# Nanobody loops against a Tsi6 domain-containing protein

The target is a Tsi6 domain-containing protein.

Target sequence: MIKLNNLSTDLKHVTVEYLDIVNYEIARENICGYIFLLSRLSKDAEPTEKMQMESKVQDLIYYRDNLQIEDKDNIQKVLNTLIPEYQAEQNNQTAKKN

Starting nanobody (both chains are numbered sequentially, without antibody numbering): QVQLVESGGGLVQTGGSLRLSCAASGRTFLIQAMGWFRQAPGKEREFVSSIQWIFEITFYANSVKGRFTISRDNAKNTVYLQMNSLKAEDTAVYYCAAAFSLRGPPDSPESYDYWGQGTQVTVSS

Modelled complex:
Amino acid sequence: MIKLNNLSTDLKHVTVEYLDIVNYEIARENICGYIFLLSRLSKDAEPTEKMQMESKVQDLIYYRDNLQIEDKDNIQKVLNTLIPEYQAEQNNQTAKKN
Amino acid sequence: QVQLVESGGGLVQTGGSLRLSCAASGRTFLIQAMGWFRQAPGKEREFVSSIQWIFEITFYANSVKGRFTISRDNAKNTVYLQMNSLKAEDTAVYYCAAAFSLRGPPDSPESYDYWGQGTQVTVSS
Repeated sequence: MIKLNNLSTDLKHVTVEYLDIVNYEIARENICGYIFLLSRLSKDAEPTEKMQMESKVQDLIYYRDNLQIEDKDNIQKVLNTLIPEYQAEQNNQTAKKN
Repeated sequence: QVQLVESGGGLVQTGGSLRLSCAASGRTFLIQAMGWFRQAPGKEREFVSSIQWIFEITFYANSVKGRFTISRDNAKNTVYLQMNSLKAEDTAVYYCAAAFSLRGPPDSPESYDYWGQGTQVTVSS
């Protein structure tokens, strides 16, 4: 298993600023949204893709539950990589409905 | 669902460098990790390196640590393997692989769901 054991494992004495709190809340909110989106999509997906989406949902739950407010680098990676991926999939689903 | 296309292989002298690329296309939002494996004639496929997609956590085989660097391009769904200080024993077909789950070991081929066709790397004296 590719493990997330290194996620936020050594964060000694990190100072937390107001902007860090805002970014943390944005990251967690968007992870929750992505979990909800993929959970909904998986219900109608073909069996193989359903399993893949459900696996990603479990990984997203782990990210949400283990991302620490002090981990500025990983919060930034959520903002810069995961959130755009989520937004692109939201837009793709909106385009399909139109 | 996902297609992986390797490039950058070739012939190089000992001590030289090559940079491999692997471009992913299709339903790439399901990719959780990408990696490189290699297979020399008469040998089993061997783990080289992998990278987790979101948090960029990297893994390397001991035989390549310090010489090879894996990286990704956020905008292009592409991973790279920079291979420096190449040795004759690095000669192999290099395969790109993608995993849709972080549950398997990064160094096991069974952890990966899609594979490229491979690119030949030959290191001559």

All structures here are predicted, and every verdict on binding comes from scoring their interfaces rather than from measurement.

## CDR3 and its partner loops

What does L102E do in the binder's CDR3, where the leucine packs against target I2 and L4? Predicted affinity rises, and this variant becomes the parent sequence. E102 keeps I2 and adds packing and a hydrogen bond with target Y63, while binder F100 gains a backbone hydrogen bond to target S55. These polar links probably account for the gain.

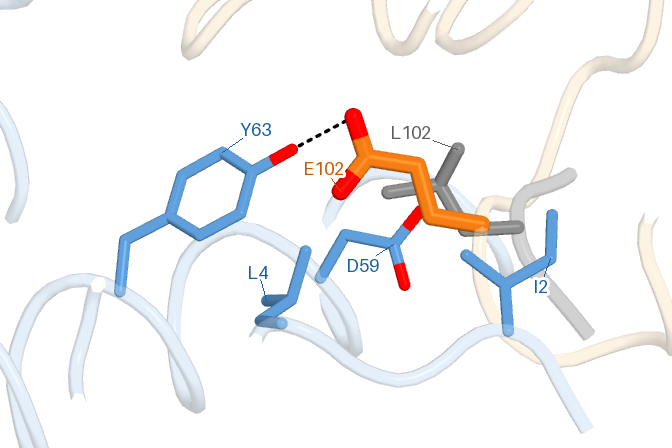
L102E near target I2, L4, D59 and Y63, with the old side chain gray, the new one orange and target residues blue. These views use one predicted model apiece and draw its polar contacts as dashes; the description keeps to bonds found in a majority of the models.

How does W53G/I57L/R103Y/Y114R fare? In CDR2, W53 grazes target E85 and I57 rests on target N6; in CDR3, R103 meets target Q58 and Y114 brushes target Q52. The variant ranks far lower and has no reliable binding pose. Glycine may loosen CDR2, but no single substitution can be blamed.

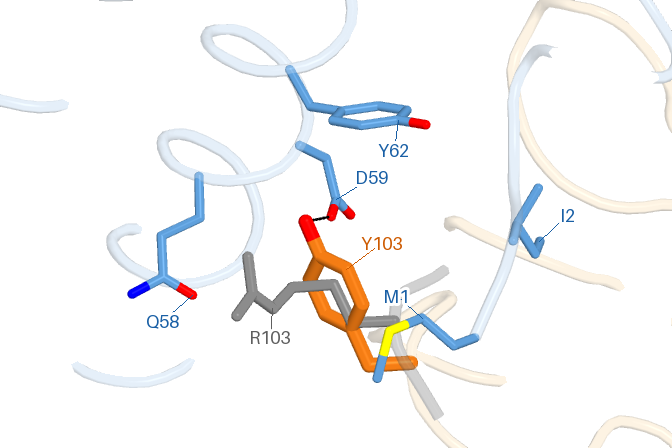
R103Y near target Q58, D59 and Y62.

What follows from R27H/F29S/F100W/P105F? In CDR1, R27 forms a salt bridge with target E49, and F29 lies against target L38, E85 and E89. In CDR3, F100 contacts target Q52 and S55, while P105 has no steady partner. This variant is inferior by the score. H27 and S29 make new hydrogen bonds, but the salt bridge, the L38 packing and the bond to S55 disappear. The new bonds may not repay those losses.

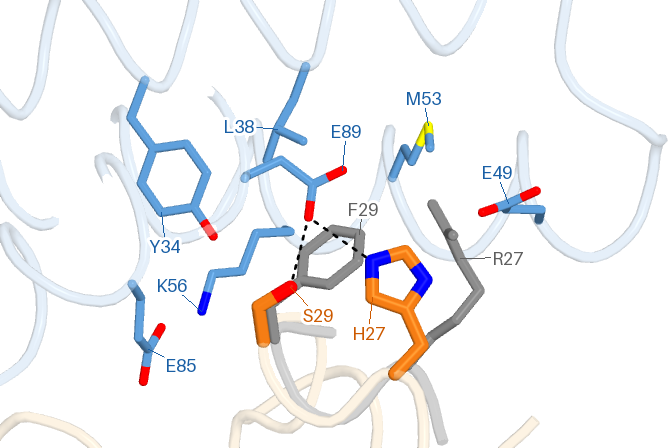
F29S and R27H near target L38, E49, K56, E85 and E89.

## CDR2 and the surface around target Y63

How does F55L affect CDR2, whose phenylalanine packs against target Y63, N74, K77 and V78? Predicted affinity falls. Leucine reaches target L7 but stops packing on K77 and V78, and binder Q32 loses its hydrogen bond to target Y63. In this parent sequence, the smaller side chain seems to fill the site less well.

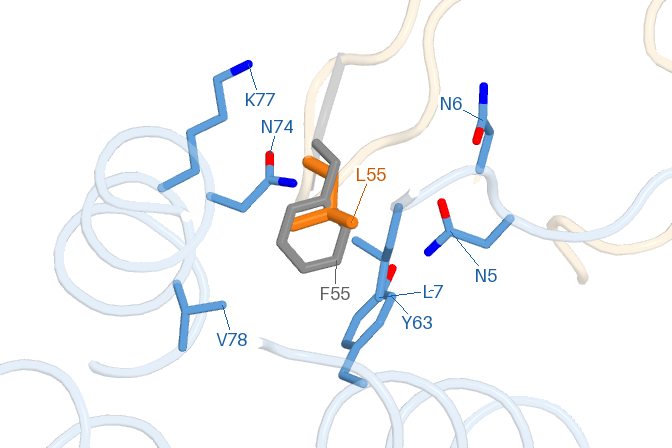
F55L near target L7, Y63, N74, K77 and V78.

What happens with I57D/F59N/E102D/R103P? Binder I57 touches target N6, binder F59 has no lasting contact, E102 hydrogen-bonds to target Y63, and R103 lies against target Q58. Predicted affinity is far lower, with no dependable pose. Aspartate's shorter reach or proline's constraint on the CDR3 backbone could contribute, though neither is tested alone.

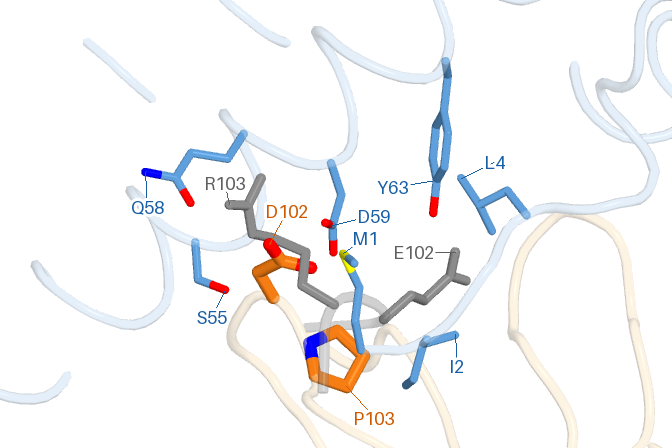
E102D and R103P laid onto the parent's pose, near target S55, Q58, D59 and Y63.

What is the effect of I57N, at the CDR2 isoleucine that rests on target N6? The variant ranks higher and becomes the parent sequence. N57 makes no steady contact, binder F55 stops packing on target K77, and binder F100 loses its bond to target S55. The contacts do not explain the gain, although a polar residue may suit a position at the interface's edge.

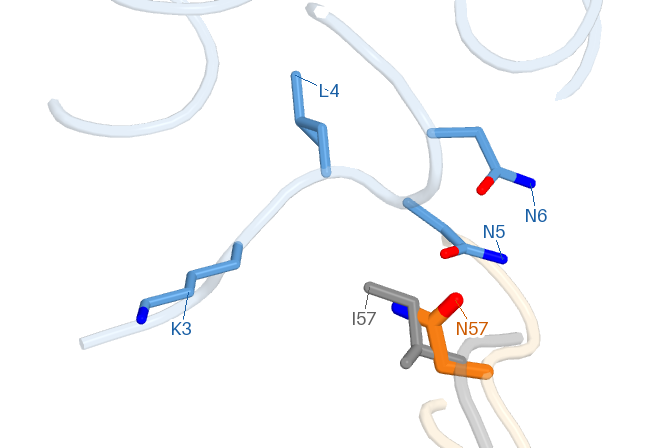
I57N near target K3, L4, N5 and N6.

Where does F29Y/I54K/F55N/F100Y rank? Binder F29 packs on target L38, E85 and E89, I54 on target T81 and L82, F55 on target Y63, N74 and V78, and F100 on target Q52. It ranks far lower, and no pose is predicted with confidence. Making four hydrophobic contact residues more polar at once plausibly disrupts packing across all three loops.

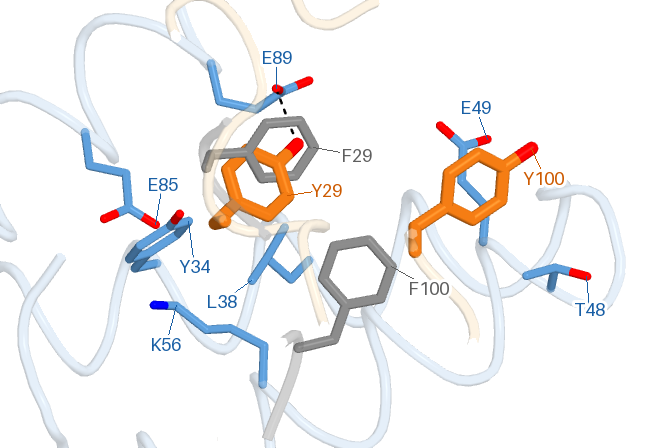
F29Y and F100Y near target L38, E49, K56, E85 and E89.

How does E102V compare, given that the CDR3 glutamate now only skims target D59 and Y63? It is inferior by the score. Yet V102 packs on Y63 and forms a backbone hydrogen bond to D59, and binder Q32, I54 and F100 all gain contacts. The drop has no evident cause in these contacts, and E102 stays.

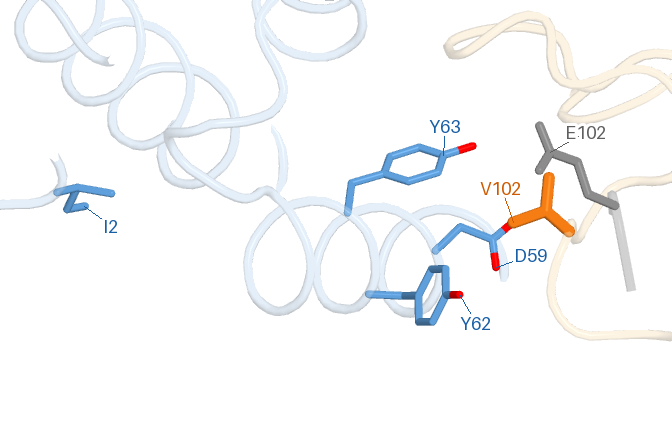
E102V near target I2, D59, Y62 and Y63.

What does I54R do in CDR2, where isoleucine sits against target T81 and L82? Predicted affinity falls sharply, and the nanobody no longer docks convincingly. A long, charged side chain probably fits poorly on this largely nonpolar patch. That reading also fits the earlier variant containing I54K.

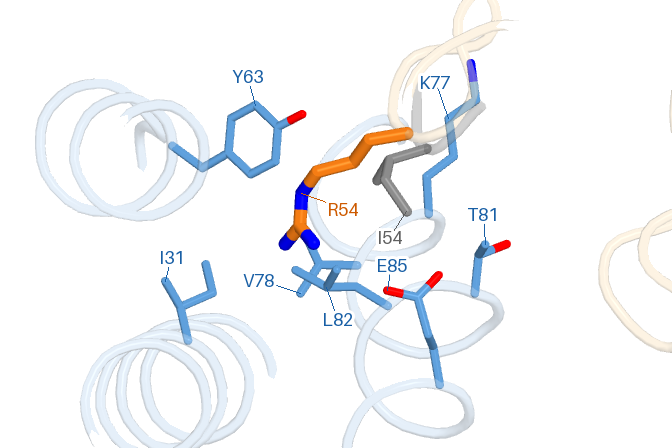
I54R laid onto the parent's pose, near target Y63, V78, T81 and L82.

## The loops along target residues 49 to 63

Does L30I matter in CDR1, where leucine packs on target Q52 and M53? Predicted affinity is lower. Isoleucine keeps Q52 but misses M53, and binder R27 stops packing on target E49. Branching closer to the backbone likely gives the wrong shape to reach the methionine.

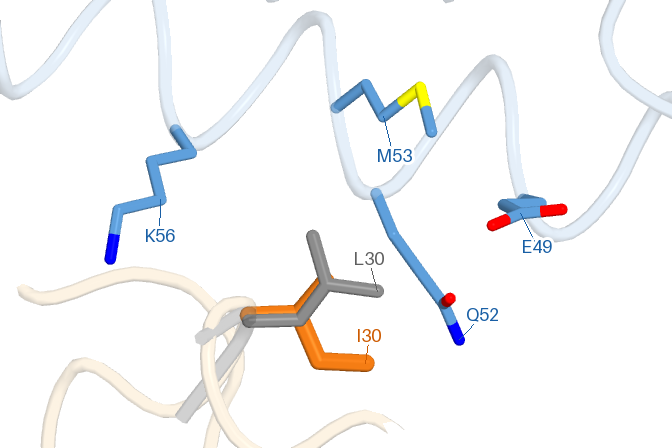
L30I near target E49, Q52, M53 and K56.

What comes of M34I/W53I/F55L/E102V? Binder M34 has no steady target contact, W53 grazes target T81 and E85, F55 packs on target Y63, N74 and V78, and E102 brushes target D59 and Y63. The variant is superior by the score, and all four substitutions enter the parent sequence.

I34 stays clear of the target, I53 skims T81, and L55 keeps Y63 and N74. V102 packs on D59 and Y63, with a backbone hydrogen bond to D59. Binder I54 gains target Y63, E56 gains target K77 and F100 regains target S55, while Q32 loses its bond to Y63. F55L and E102V each ranked lower alone, so their value appears to depend on their surroundings. The loops may settle differently together, and no one substitution earns the credit.

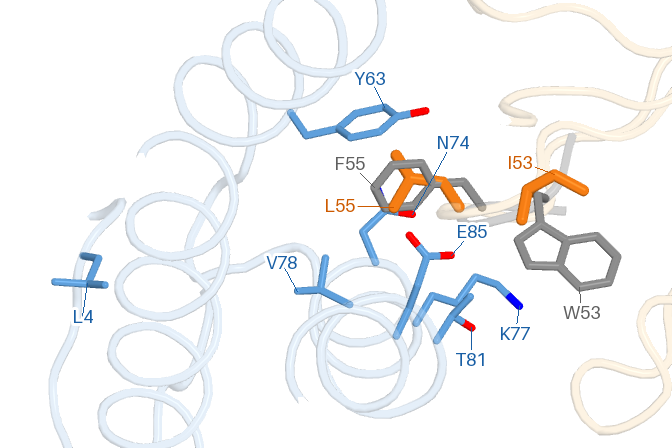
F55L and W53I near target Y63, N74, K77, V78, T81 and E85.

What does N57T change, at a CDR2 position with no steady target contact? Predicted affinity is about the same, and the parent sequence keeps N57. Threonine finds no partner either, suggesting that either small polar residue serves here.

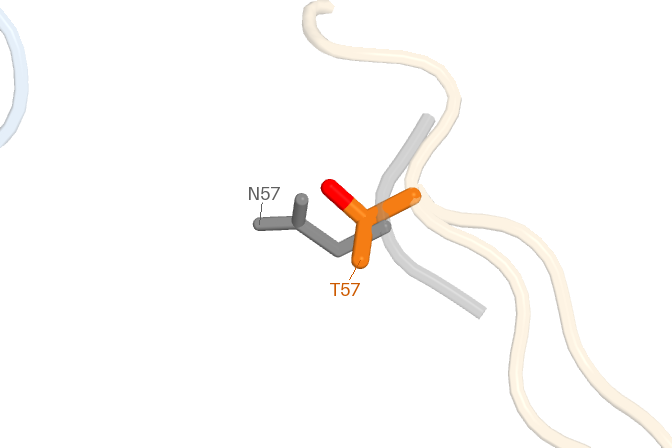
N57T, with no target residue close enough to be drawn.

How does Q32W/S101W/V102R/R103N turn out? In CDR1, Q32 packs on target K56. In CDR3, S101 and V102 hydrogen-bond to target D59, while R103 forms a salt bridge with it and bonds to target S55. The variant is far inferior by the score, with no trustworthy pose. Added bulk and the removal of R103 could both upset the network around D59, but their effects cannot be separated.

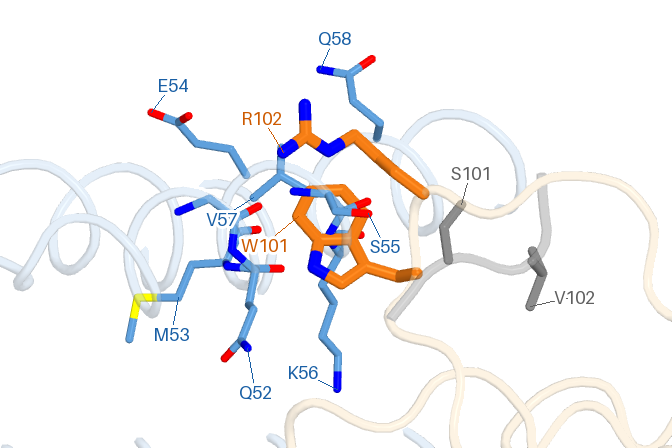
S101W and V102R laid onto the parent's pose, near target Q52, S55, K56 and Q58.

What is the result of L30Y, with the CDR1 leucine now touching target E49, Q52 and M53? The variant ranks lower. Tyrosine keeps those partners, hydrogen-bonds to E49 and reaches target K56. However, binder R27 trades its salt bridge with E49 for one with target E46, and binder F29 loses its backbone bond to K56. The ring seems to gain contacts at its neighbors' expense.

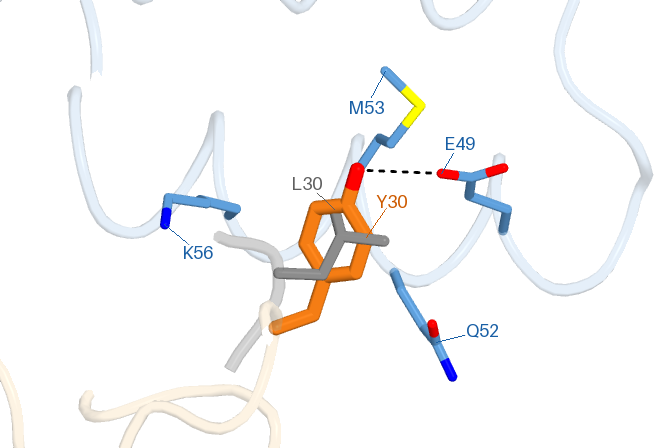
L30Y near target E49, Q52, M53 and K56.

## The base and contact face of CDR3

What about D113G, at a CDR3 aspartate that has no lasting contact with the target? Predicted affinity rises, and G113 joins the parent sequence. Glycine makes no contact either, so the interface offers no direct explanation. Added flexibility or the loss of a negative charge might help the loop settle.

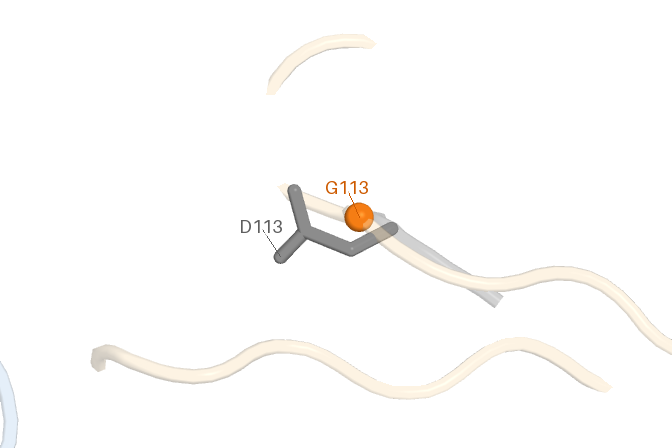
D113G, with no target residue near enough to show.

How does F100R fare, where the CDR3 phenylalanine packs on target Q52 and bonds through its backbone to target S55? Predicted affinity is far lower. Arginine keeps both contacts, and binder Y114 gains a hydrogen bond to target Q52, but F29 loses target M53 and L30 loses target E49. The phenyl ring may help brace CDR1 in a way that a flexible, charged chain cannot.

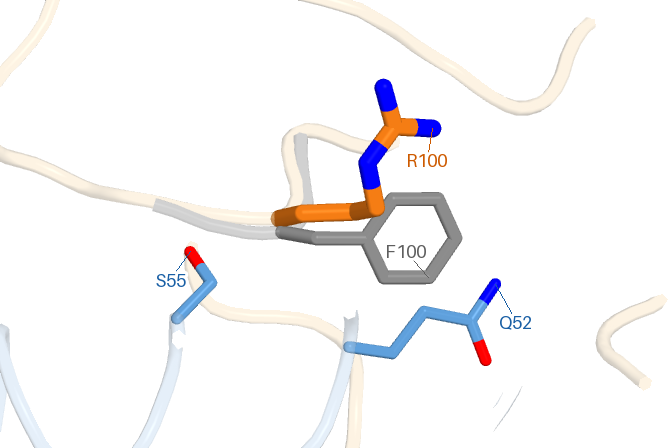
F100R near target Q52 and S55.

What does V102R do, with the CDR3 valine lying against target D59 and Y63? The variant ranks far lower. Arginine keeps these contacts, reaches target Y62 and hydrogen-bonds to Y63. Elsewhere, binder R27 gains a salt bridge to target E89, but E56 loses its bridge to target K77 and F29 loses target M53. The long side chain may shift the nanobody's seating, though the contacts only partly explain so large a fall.

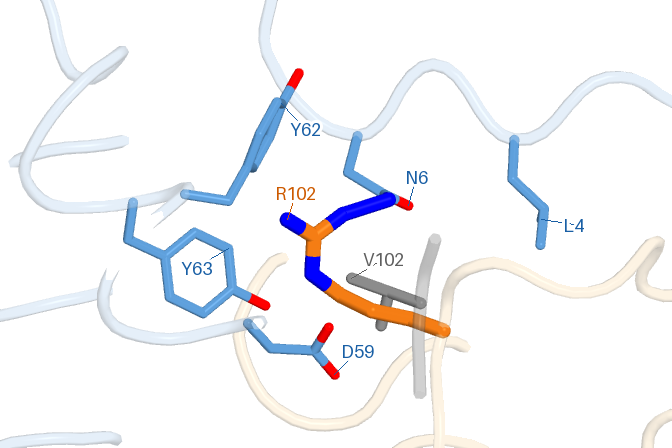
V102R near target L4, N6, D59, Y62 and Y63.

## What this target wants from a binder

The best design carries M34I/W53I/F55L/I57N/L102V/D113G relative to the start. Its predicted affinity is far higher, and its interface is modelled with confidence.

Best design: QVQLVESGGGLVQTGGSLRLSCAASGRTFLIQAIGWFRQAPGKEREFVSSIQIILENTFYANSVKGRFTISRDNAKNTVYLQMNSLKAEDTAVYYCAAAFSVRGPPDSPESYGYWGQGTQVTVSS

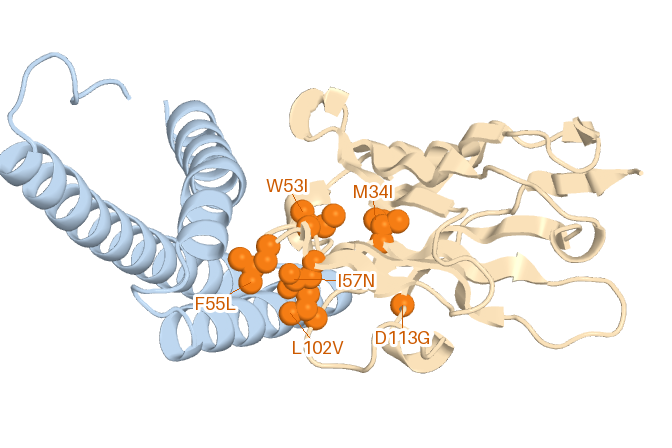
The whole complex, with the target pale blue, the binder pale orange and side chains that differ from the start as orange spheres.

In CDR1, the predictions favor leucine at 30 against target E49, Q52 and M53, over either isoleucine or tyrosine. Binder R27 supplies a positive charge for target E49, F29 spreads a ring across target L38, M53, E85 and E89, and Q32 rests on target K56, although none of these three is varied alone.

In CDR2, they favor hydrophobic side chains at 54 and 55 against target Y63, N74 and L82, with binder E56 pairing with target K77. Position 57 does well with a small polar residue.

In CDR3, they favor F100 against target Q52, with S101, V102 and R103 bonding to target D59, and glycine over aspartate at 113. Binder L55 and V102 are favored only in the combination that includes I34 and I53.

The predictions argue against arginine at binder positions 54, 100 and 102, and against replacing several packing residues with polar ones. Extra contacts at one position do not ensure higher predicted affinity, especially when other residues lose theirs.